# A minibinder on the helical face of the YoaA acetyltransferase

An asparagine stands in the middle of a helical surface on YoaA, an alanine acetyl transferase from Loigolactobacillus. Its amide can both donate and accept hydrogen bonds, and its neighbours mix nonpolar side chains with polar ones. A 73-residue minibinder meets this surface with three strands and their adjoining loops.

Target sequence: MKFELYHPMMSTNYTLDWLTQTPLKQIKAALPSQSSMTATAQQINQAMQLIMHNQALIWGITHRQTKTFCGIVRLDISPDQQATLKFSYRQQTLTLAAQLEIIAYLAAFTFKQLKLQRFVVNTANSAVGLRRQLLTQNYSPSKEKIYLIKNK

Starting binder: DDMYIYFARIPVRDKDGNIVYFFISILLDADGNIVMSEATIADGKVVSIPLNPEAREAFLRALEQGKEKFGLN

This is the structural model for those sequences.
Amino acid sequence: MKFELYHPMMSTNYTLDWLTQTPLKQIKAALPSQSSMTATAQQINQAMQLIMHNQALIWGITHRQTKTFCGIVRLDISPDQQATLKFSYRQQTLTLAAQLEIIAYLAAFTFKQLKLQRFVVNTANSAVGLRRQLLTQNYSPSKEKIYLIKNK
Amino acid sequence: DDMYIYFARIPVRDKDGNIVYFFISILLDADGNIVMSEATIADGKVVSIPLNPEAREAFLRALEQGKEKFGLN
């Protein structure tokens, strides 16, 4: 399976595409760290290496109507048929509604296209209310409470 | 002010006729100058662009593609 083929991905309001498609300054401004332009470029290079070696899927998130870069979503694929989702964003650039929409989209992608058995959301540093909303949507907490699990 | 990262997988035929894939990353400034570049092969192994003829070929093709993509000719 070639991970490099899974772009662009289009949810109702958001486009998920490779970070090389977004000007570097916009990415730097939307990330929580105060990395230099060069450090940000190195992070994008590392993301592309992971994609090309089928180890992870890492997309930049753009709100389609406003053309605003909102942050990054990462999907790590494990050998035990599990995908784990994590967002990276600066405070308030990725709303609760956006996170719920993208999670629903990538859960469907995980089960239907990747044909995996388990979808996990890492809720560390997620929007307020995300955990509560997911628990109403057939997600279960793991032993480490920040992970919420949905089975196929 | 802004910078542009271009990443490409470039196939190059070696001396024995085998296809080798080079993963080239190039960071360009707004004037099209190269700020950083890197070449790797399959296991993520870094290869020297100046000392490896196939890596040089892959780099030059990726640079041309990146300048065209970002309009930095």

All structures here are models, and every effect on binding is a computed estimate that no experiment has tested.

The asparagine is target N45, which hydrogen bonds to S25 and E38 of the starting binder. Each step makes one or more swaps in the reference, meaning the best binder so far, and is judged against it. The starting binder is the first reference.

## Step 1: F23D

Binder F23, on the second strand, rests against target M52. Replacing it with aspartate is predicted to be harmless, though without benefit, and the reference stays. D23 only grazes target Q49, M52 and H53, and binder F7 loses contact with Q49. Binder R9 now leans on M52, which may make up for the missing ring.

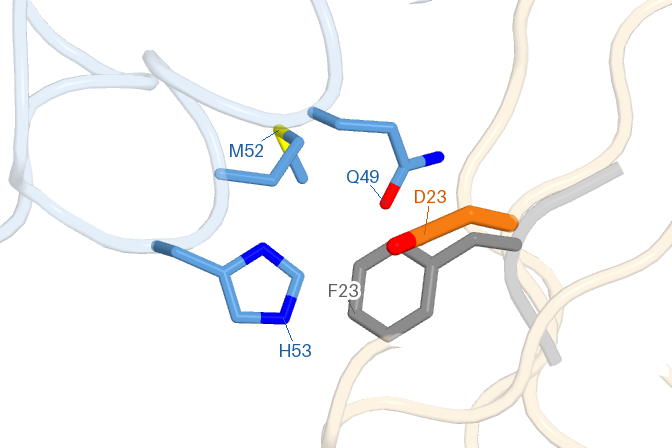
F23D beside target Q49, M52 and H53, with the old side chain gray, the new one orange and target residues blue. Dashes in these pictures mark polar contacts in a single prediction; some don't hold up in repeat predictions, and the text doesn't count them.

## Step 2: T40V

On the third strand, binder T40 hydrogen bonds to target Q49. Valine keeps its branched shape but has a methyl in place of the hydroxyl. The variant ranks lower and is dropped. It cannot be placed reliably on the target, so the idea that this reference needs the hydroxyl is only an inference.

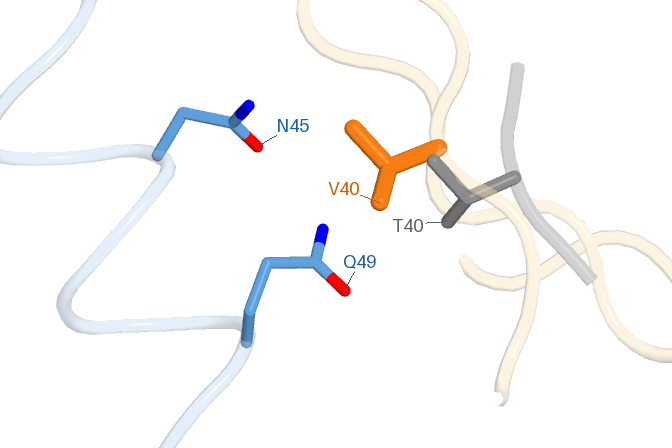
T40V with target N45 and Q49.

## Step 3: F70I

F70, in the binder's helix, makes only glancing contact with target T20. With isoleucine here, predicted binding is much weaker, and F70 stays. No dependable bound structure emerges. So slight a contact does not explain the loss; perhaps the ring supports the binder's own fold.

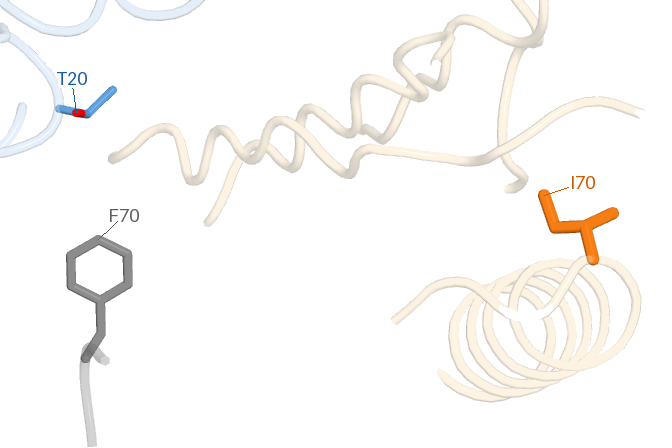
F70I near target T20, with the variant laid onto the earlier design's pose.

## Step 4: F7Y + F70I

The same helix swap is paired with tyrosine at binder F7, a first-strand residue lying against target M48, Q49 and M52. The pair ranks far lower and is discarded, its placement on the target uncertain. Since F70I alone is already very costly, the result says little about tyrosine's added hydroxyl.

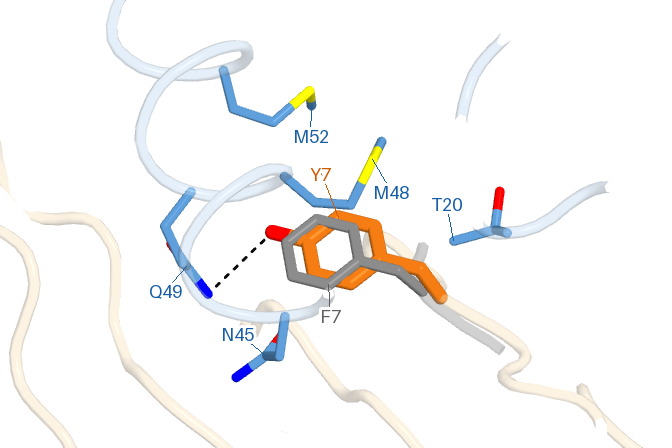
F7Y among target T20, N45, M48, Q49 and M52.

## Step 5: I5K

Binder I5, on the first strand, nestles among target T20, A41, I44 and N45. A lysine in its place is predicted to impair binding severely and is not kept. The model settles on no trustworthy complex. A likely reason is that this largely nonpolar patch would strip water from the lysine's charge without offering an acidic partner.

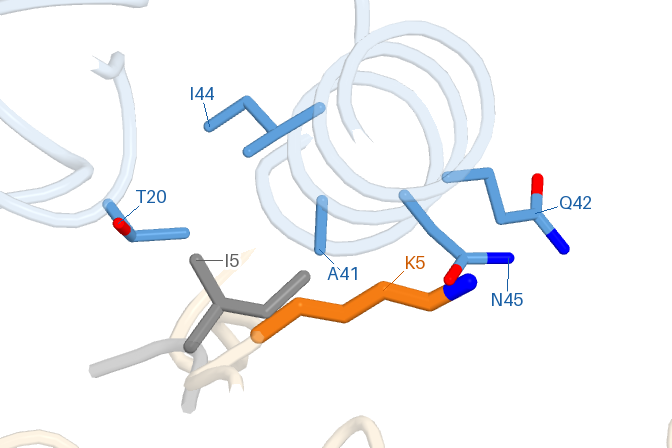
I5K laid onto the earlier design's pose, with target T20, A41, Q42, I44 and N45.

## Step 6: G44Q

Glutamine replaces binder G44, a loop residue that just brushes target H53. Predicted binding is stronger, and the variant becomes the reference. Q44 lies against H53 and hydrogen bonds to it. Near the binder's N terminus, D2 gains contact with target P23 and a hydrogen bond to the L24 backbone, while binder M3 meets L24. Either region could contribute to the gain.

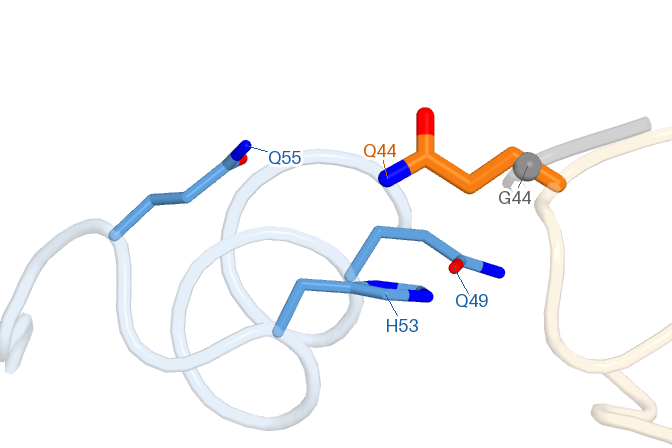
G44Q with target Q49, H53 and Q55.

## Step 7: R9H

Binder R9 reaches from the first strand to form a salt bridge with target E4. The histidine variant is far inferior by the score, so arginine stays. No reliable pose is available, but histidine is shorter and mostly uncharged at neutral pH, and it probably cannot sustain the ion pair.

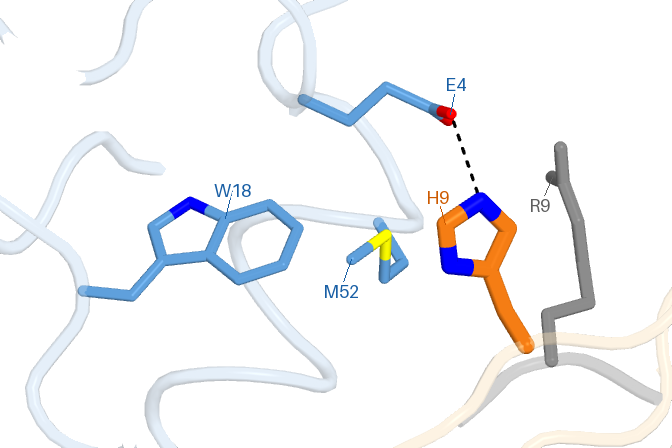
R9H with target E4, W18 and M52.

## Step 8: Q44L

Binder Q44, which touches and hydrogen bonds to target H53, becomes leucine. This swap is predicted to be very harmful and is rejected. The bound arrangement is left in doubt. Leucine has similar bulk but no hydrogen-bonding group in its side chain, a combination that may fit poorly at this polar edge.

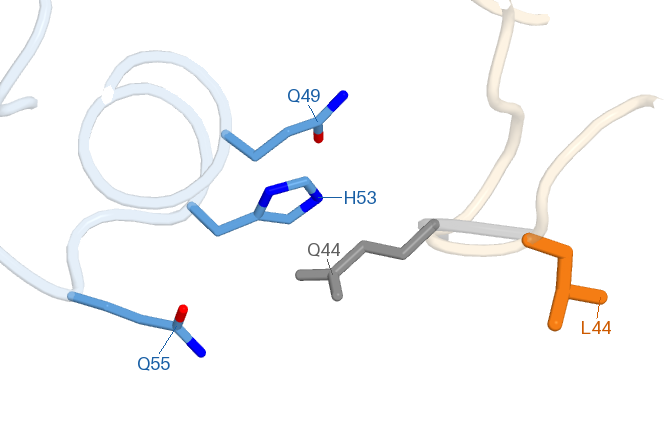
Q44L laid onto the earlier design's pose, near target Q49, H53 and Q55.

## Step 9: F7I

Isoleucine takes the place of binder F7, whose ring covers target M48, Q49 and M52. The design ranks far lower, leaving the reference unchanged. I7 keeps M48 but otherwise touches target T20 and N45, no longer reaching Q49 or M52. Binder M3 loses its contacts with target L24, binder L27 leaves target T38, and binder R9 comes near the like charge of target K2. A flat ring probably fits the flexible methionines better than a shorter, branched chain, and its removal seems to shift the wider interface.

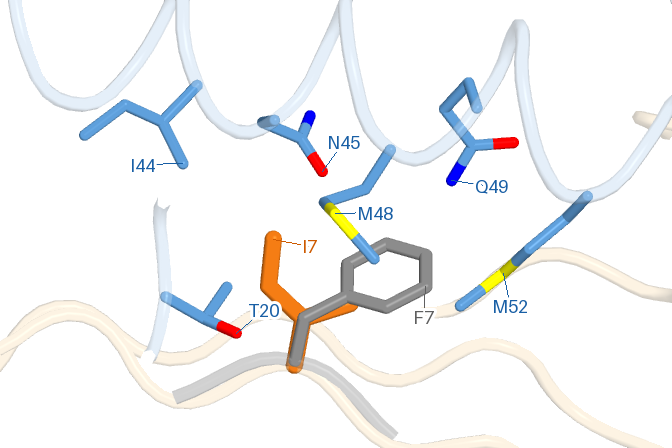
F7I among target T20, I44, N45, M48, Q49 and M52.

## Step 10: I5F + F23D

Binder I5, here touching target T20, A41 and I44, grows to phenylalanine. Binder F23, now against target Q49, M52 and H53, becomes aspartate. Together the swaps are predicted to improve binding, and both enter the reference.

F5 keeps the isoleucine's partners and adds target N45, while D23 makes little contact. Binder R9 again settles on M52, and binder D2 loses its hold on target P23, L24 and K25. Because F23D alone is neutral in step 1, fuller packing by F5 is a plausible source of the gain, although I5F is not tested by itself.

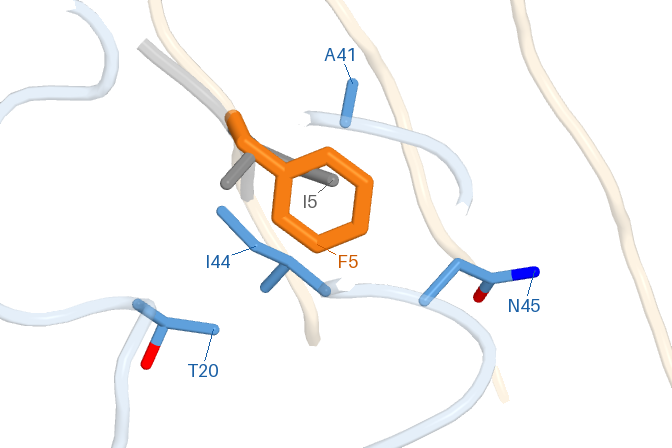
I5F with target T20, A41, I44 and N45.

## Step 11: T40V

Valine is tried again at binder T40, which in this reference only skims target Q49. Predicted binding is about the same, and threonine is retained. V40 likewise skims Q49, and binder D23 gains contact with target M52. Unlike in step 2, there is no modeled hydrogen bond to lose, which may explain why the same swap has a different cost.

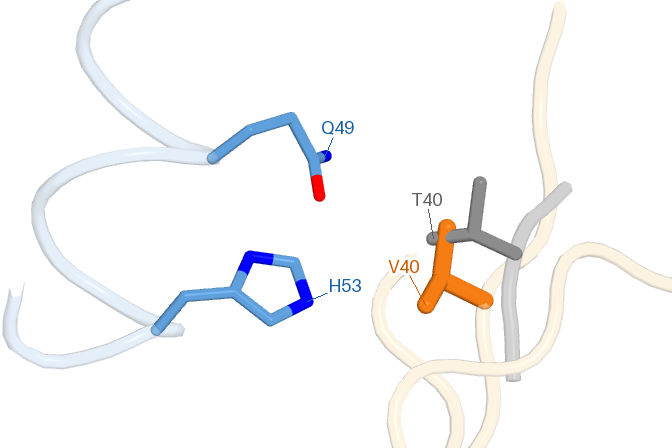
T40V with target Q49 and H53.

## Step 12: Q44G

Binder Q44, still resting on target H53 and hydrogen bonded to it, reverts to glycine. The result is superior by the score and becomes the reference. G44 bonds to H53 through the backbone, and binder T40 regains its hydrogen bond to target Q49. Glycine's flexibility may let the loop sit more favorably now that positions 5 and 23 have changed. Read with step 6, this shows that the preference at a position can reverse as the rest of the binder changes.

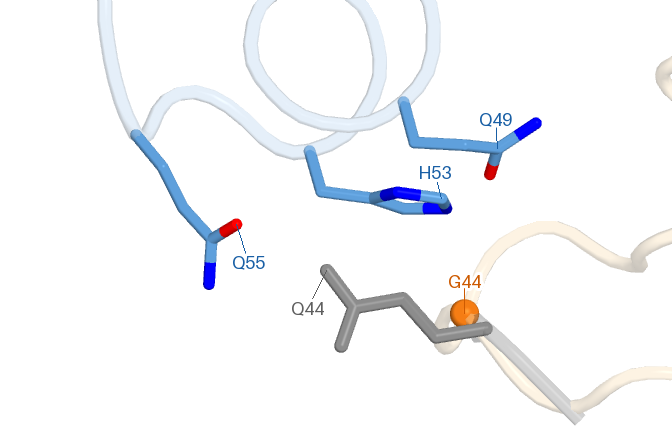
Q44G with target Q49, H53 and Q55.

## Step 13: E38D

Binder E38, on the third strand, hydrogen bonds to target N45. Shortening it to aspartate is predicted to be harmful, and glutamate stays. D38 still makes the bond, so the contacts do not explain the loss. The shorter side chain may reach the amide with poorer geometry.

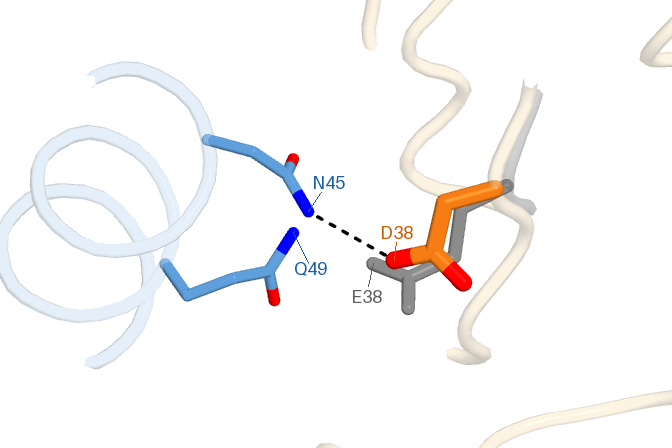
E38D with target N45 and Q49.

## Step 14: D1E

The binder's first residue, D1, forms a salt bridge with target K25 in this reference. Lengthened to glutamate, it gives a design that ranks about level and is not adopted. E1 gives up the bridge and lightly touches target M37. An ion pair at a chain end, probably mobile and exposed to water, appears to be worth little.

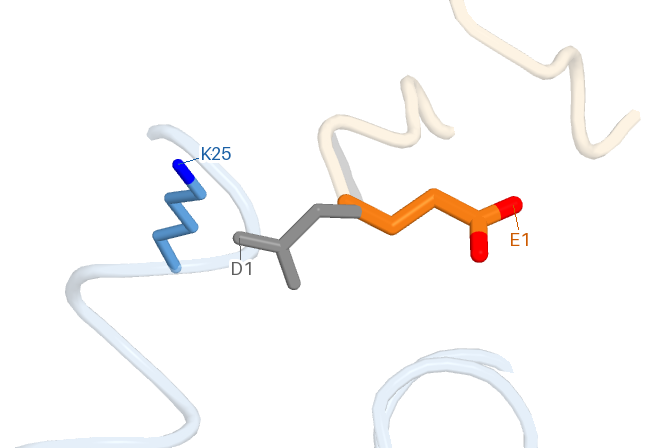
D1E with target K25.

## Step 15: I41N

Binder I41, in a loop at the fringe of target H53, becomes asparagine. The variant ranks higher and takes over as the reference. N41 is just as marginal to H53, and binder A42 loses a backbone hydrogen bond to that histidine, so the contacts do not account for the gain. A small polar residue may simply suit the loop better.

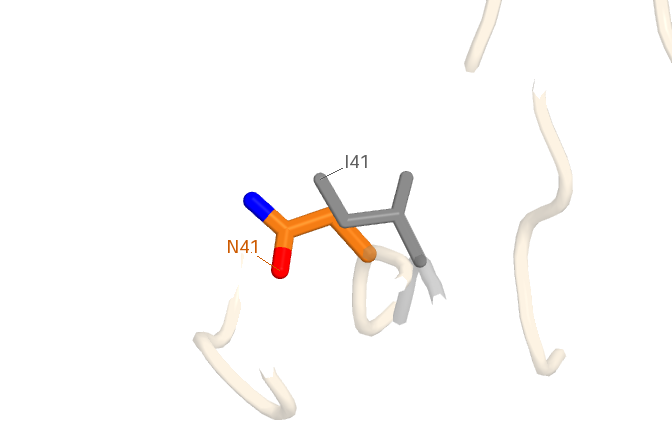
I41N, with no target residue close enough to be drawn.

## Step 16: F7I + A42E

Binder F7, lying on target M48 and M52, becomes isoleucine, while binder A42, in faint contact with target H53, becomes glutamate. Predicted binding is far weaker, and neither swap is kept. The complex is too uncertain for its contacts to be read. F7I could suffice for the loss, given step 9, and the effect of A42E remains unknown.

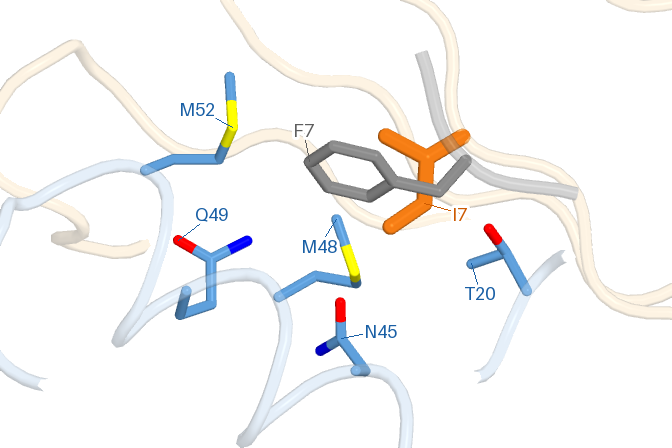
F7I laid onto the earlier design's pose, with target T20, N45, M48, Q49 and M52.

## Step 17: R9M

Binder R9 now both pairs with target E4 and lies along target M52. Methionine, long but uncharged, is predicted to impair binding greatly in its place and is set aside. M9 preserves the M52 contact without the salt bridge, which points to the charge pair as the important loss.

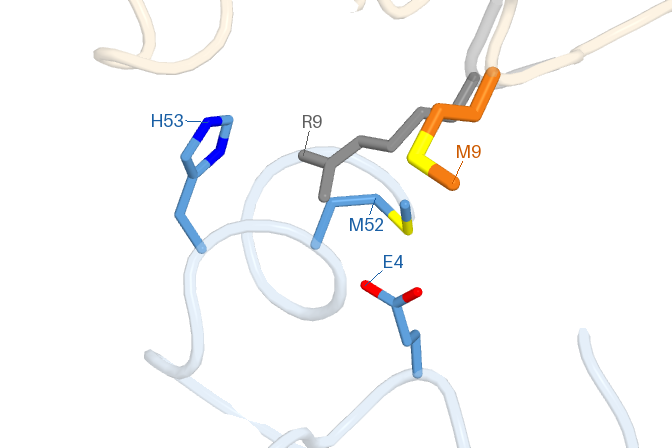
R9M with target E4, M52 and H53.

## Step 18: R9L

Branched leucine replaces the same arginine, the partner of target E4 and M52. This variant ranks far below the reference, which stands. L9 touches M52, binder L27 gains target T38, and binder T40 loses its hydrogen bond to target Q49. Once more, nonpolar contact seems unable to stand in for the bridge to E4.

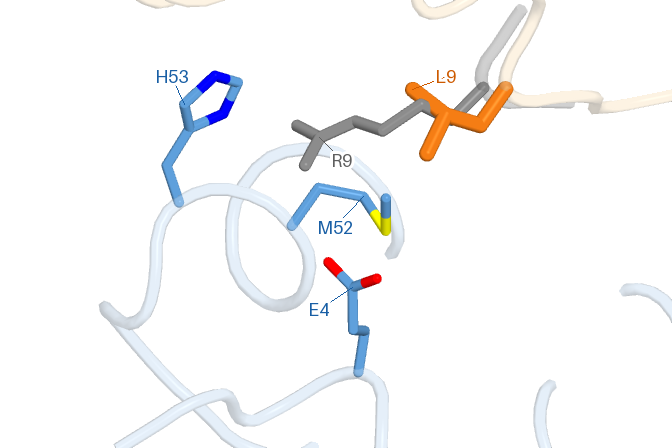
R9L with target E4, M52 and H53.

## Step 19: R9L + D23I

Leucine at binder R9 is combined with isoleucine at binder D23, which only grazes target Q49, M52 and H53. The pair is much inferior by the score and is not carried forward. Both new side chains press on M52, but the bridge to E4 is absent. Extra packing around the methionine apparently cannot repay that loss.

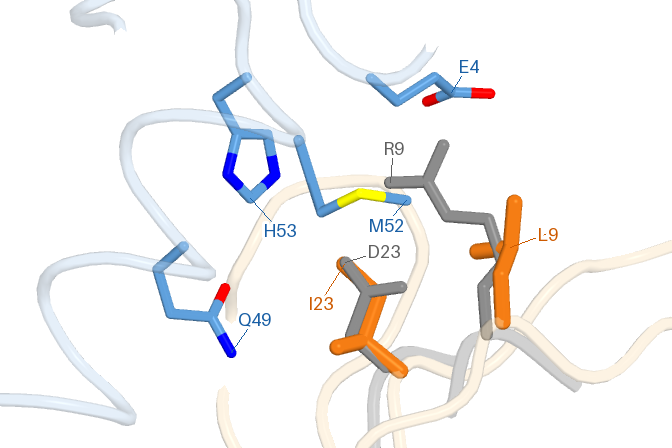
R9L + D23I with target E4, Q49, M52 and H53.

## The resulting design: I5F + F23D + I41N

The best design of the series is the reference set in step 15. Its predicted binding is much stronger than that of the starting binder, and its interface is modeled with confidence.

Final binder: DDMYFYFARIPVRDKDGNIVYFDISILLDADGNIVMSEATNADGKVVSIPLNPEAREAFLRALEQGKEKFGLN

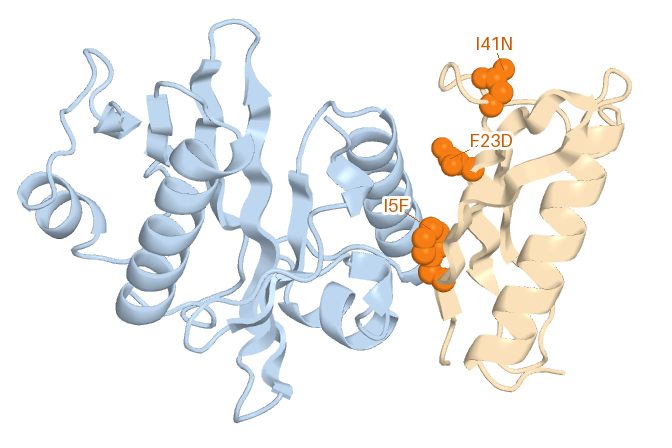
The whole final complex, with the target pale blue, the binder pale orange and side chains that differ from the start as orange spheres.

## What this target wants from a binder

The predictions favor a first strand carrying two aromatic rings and an arginine. Binder F5 covers target T20, A41, I44 and N45, binder F7 lies on target M48 and M52, and binder R9 pairs with target E4. Lysine at position 5, isoleucine at 7, and histidine, methionine or leucine at 9 all bring large predicted losses.

Beside this strand, the models favor polar partners for the target's amides. Binder S25 and E38 bond to N45, with glutamate preferred over aspartate, and binder T40 bonds to Q49, its hydroxyl seeming to matter when that bond forms. Binder M3, L27 and M36 add packing against target M37, A41 and Q42 respectively, though no swap tests them.

At the rim, the best-ranked combination has small or polar binder residues: aspartate is tolerated at 23, asparagine is preferred to isoleucine at 41, and glycine is preferred at 44 once F5 and D23 are present. The predictions argue against leucine at 44 and for keeping binder F70, even though it hardly meets the target.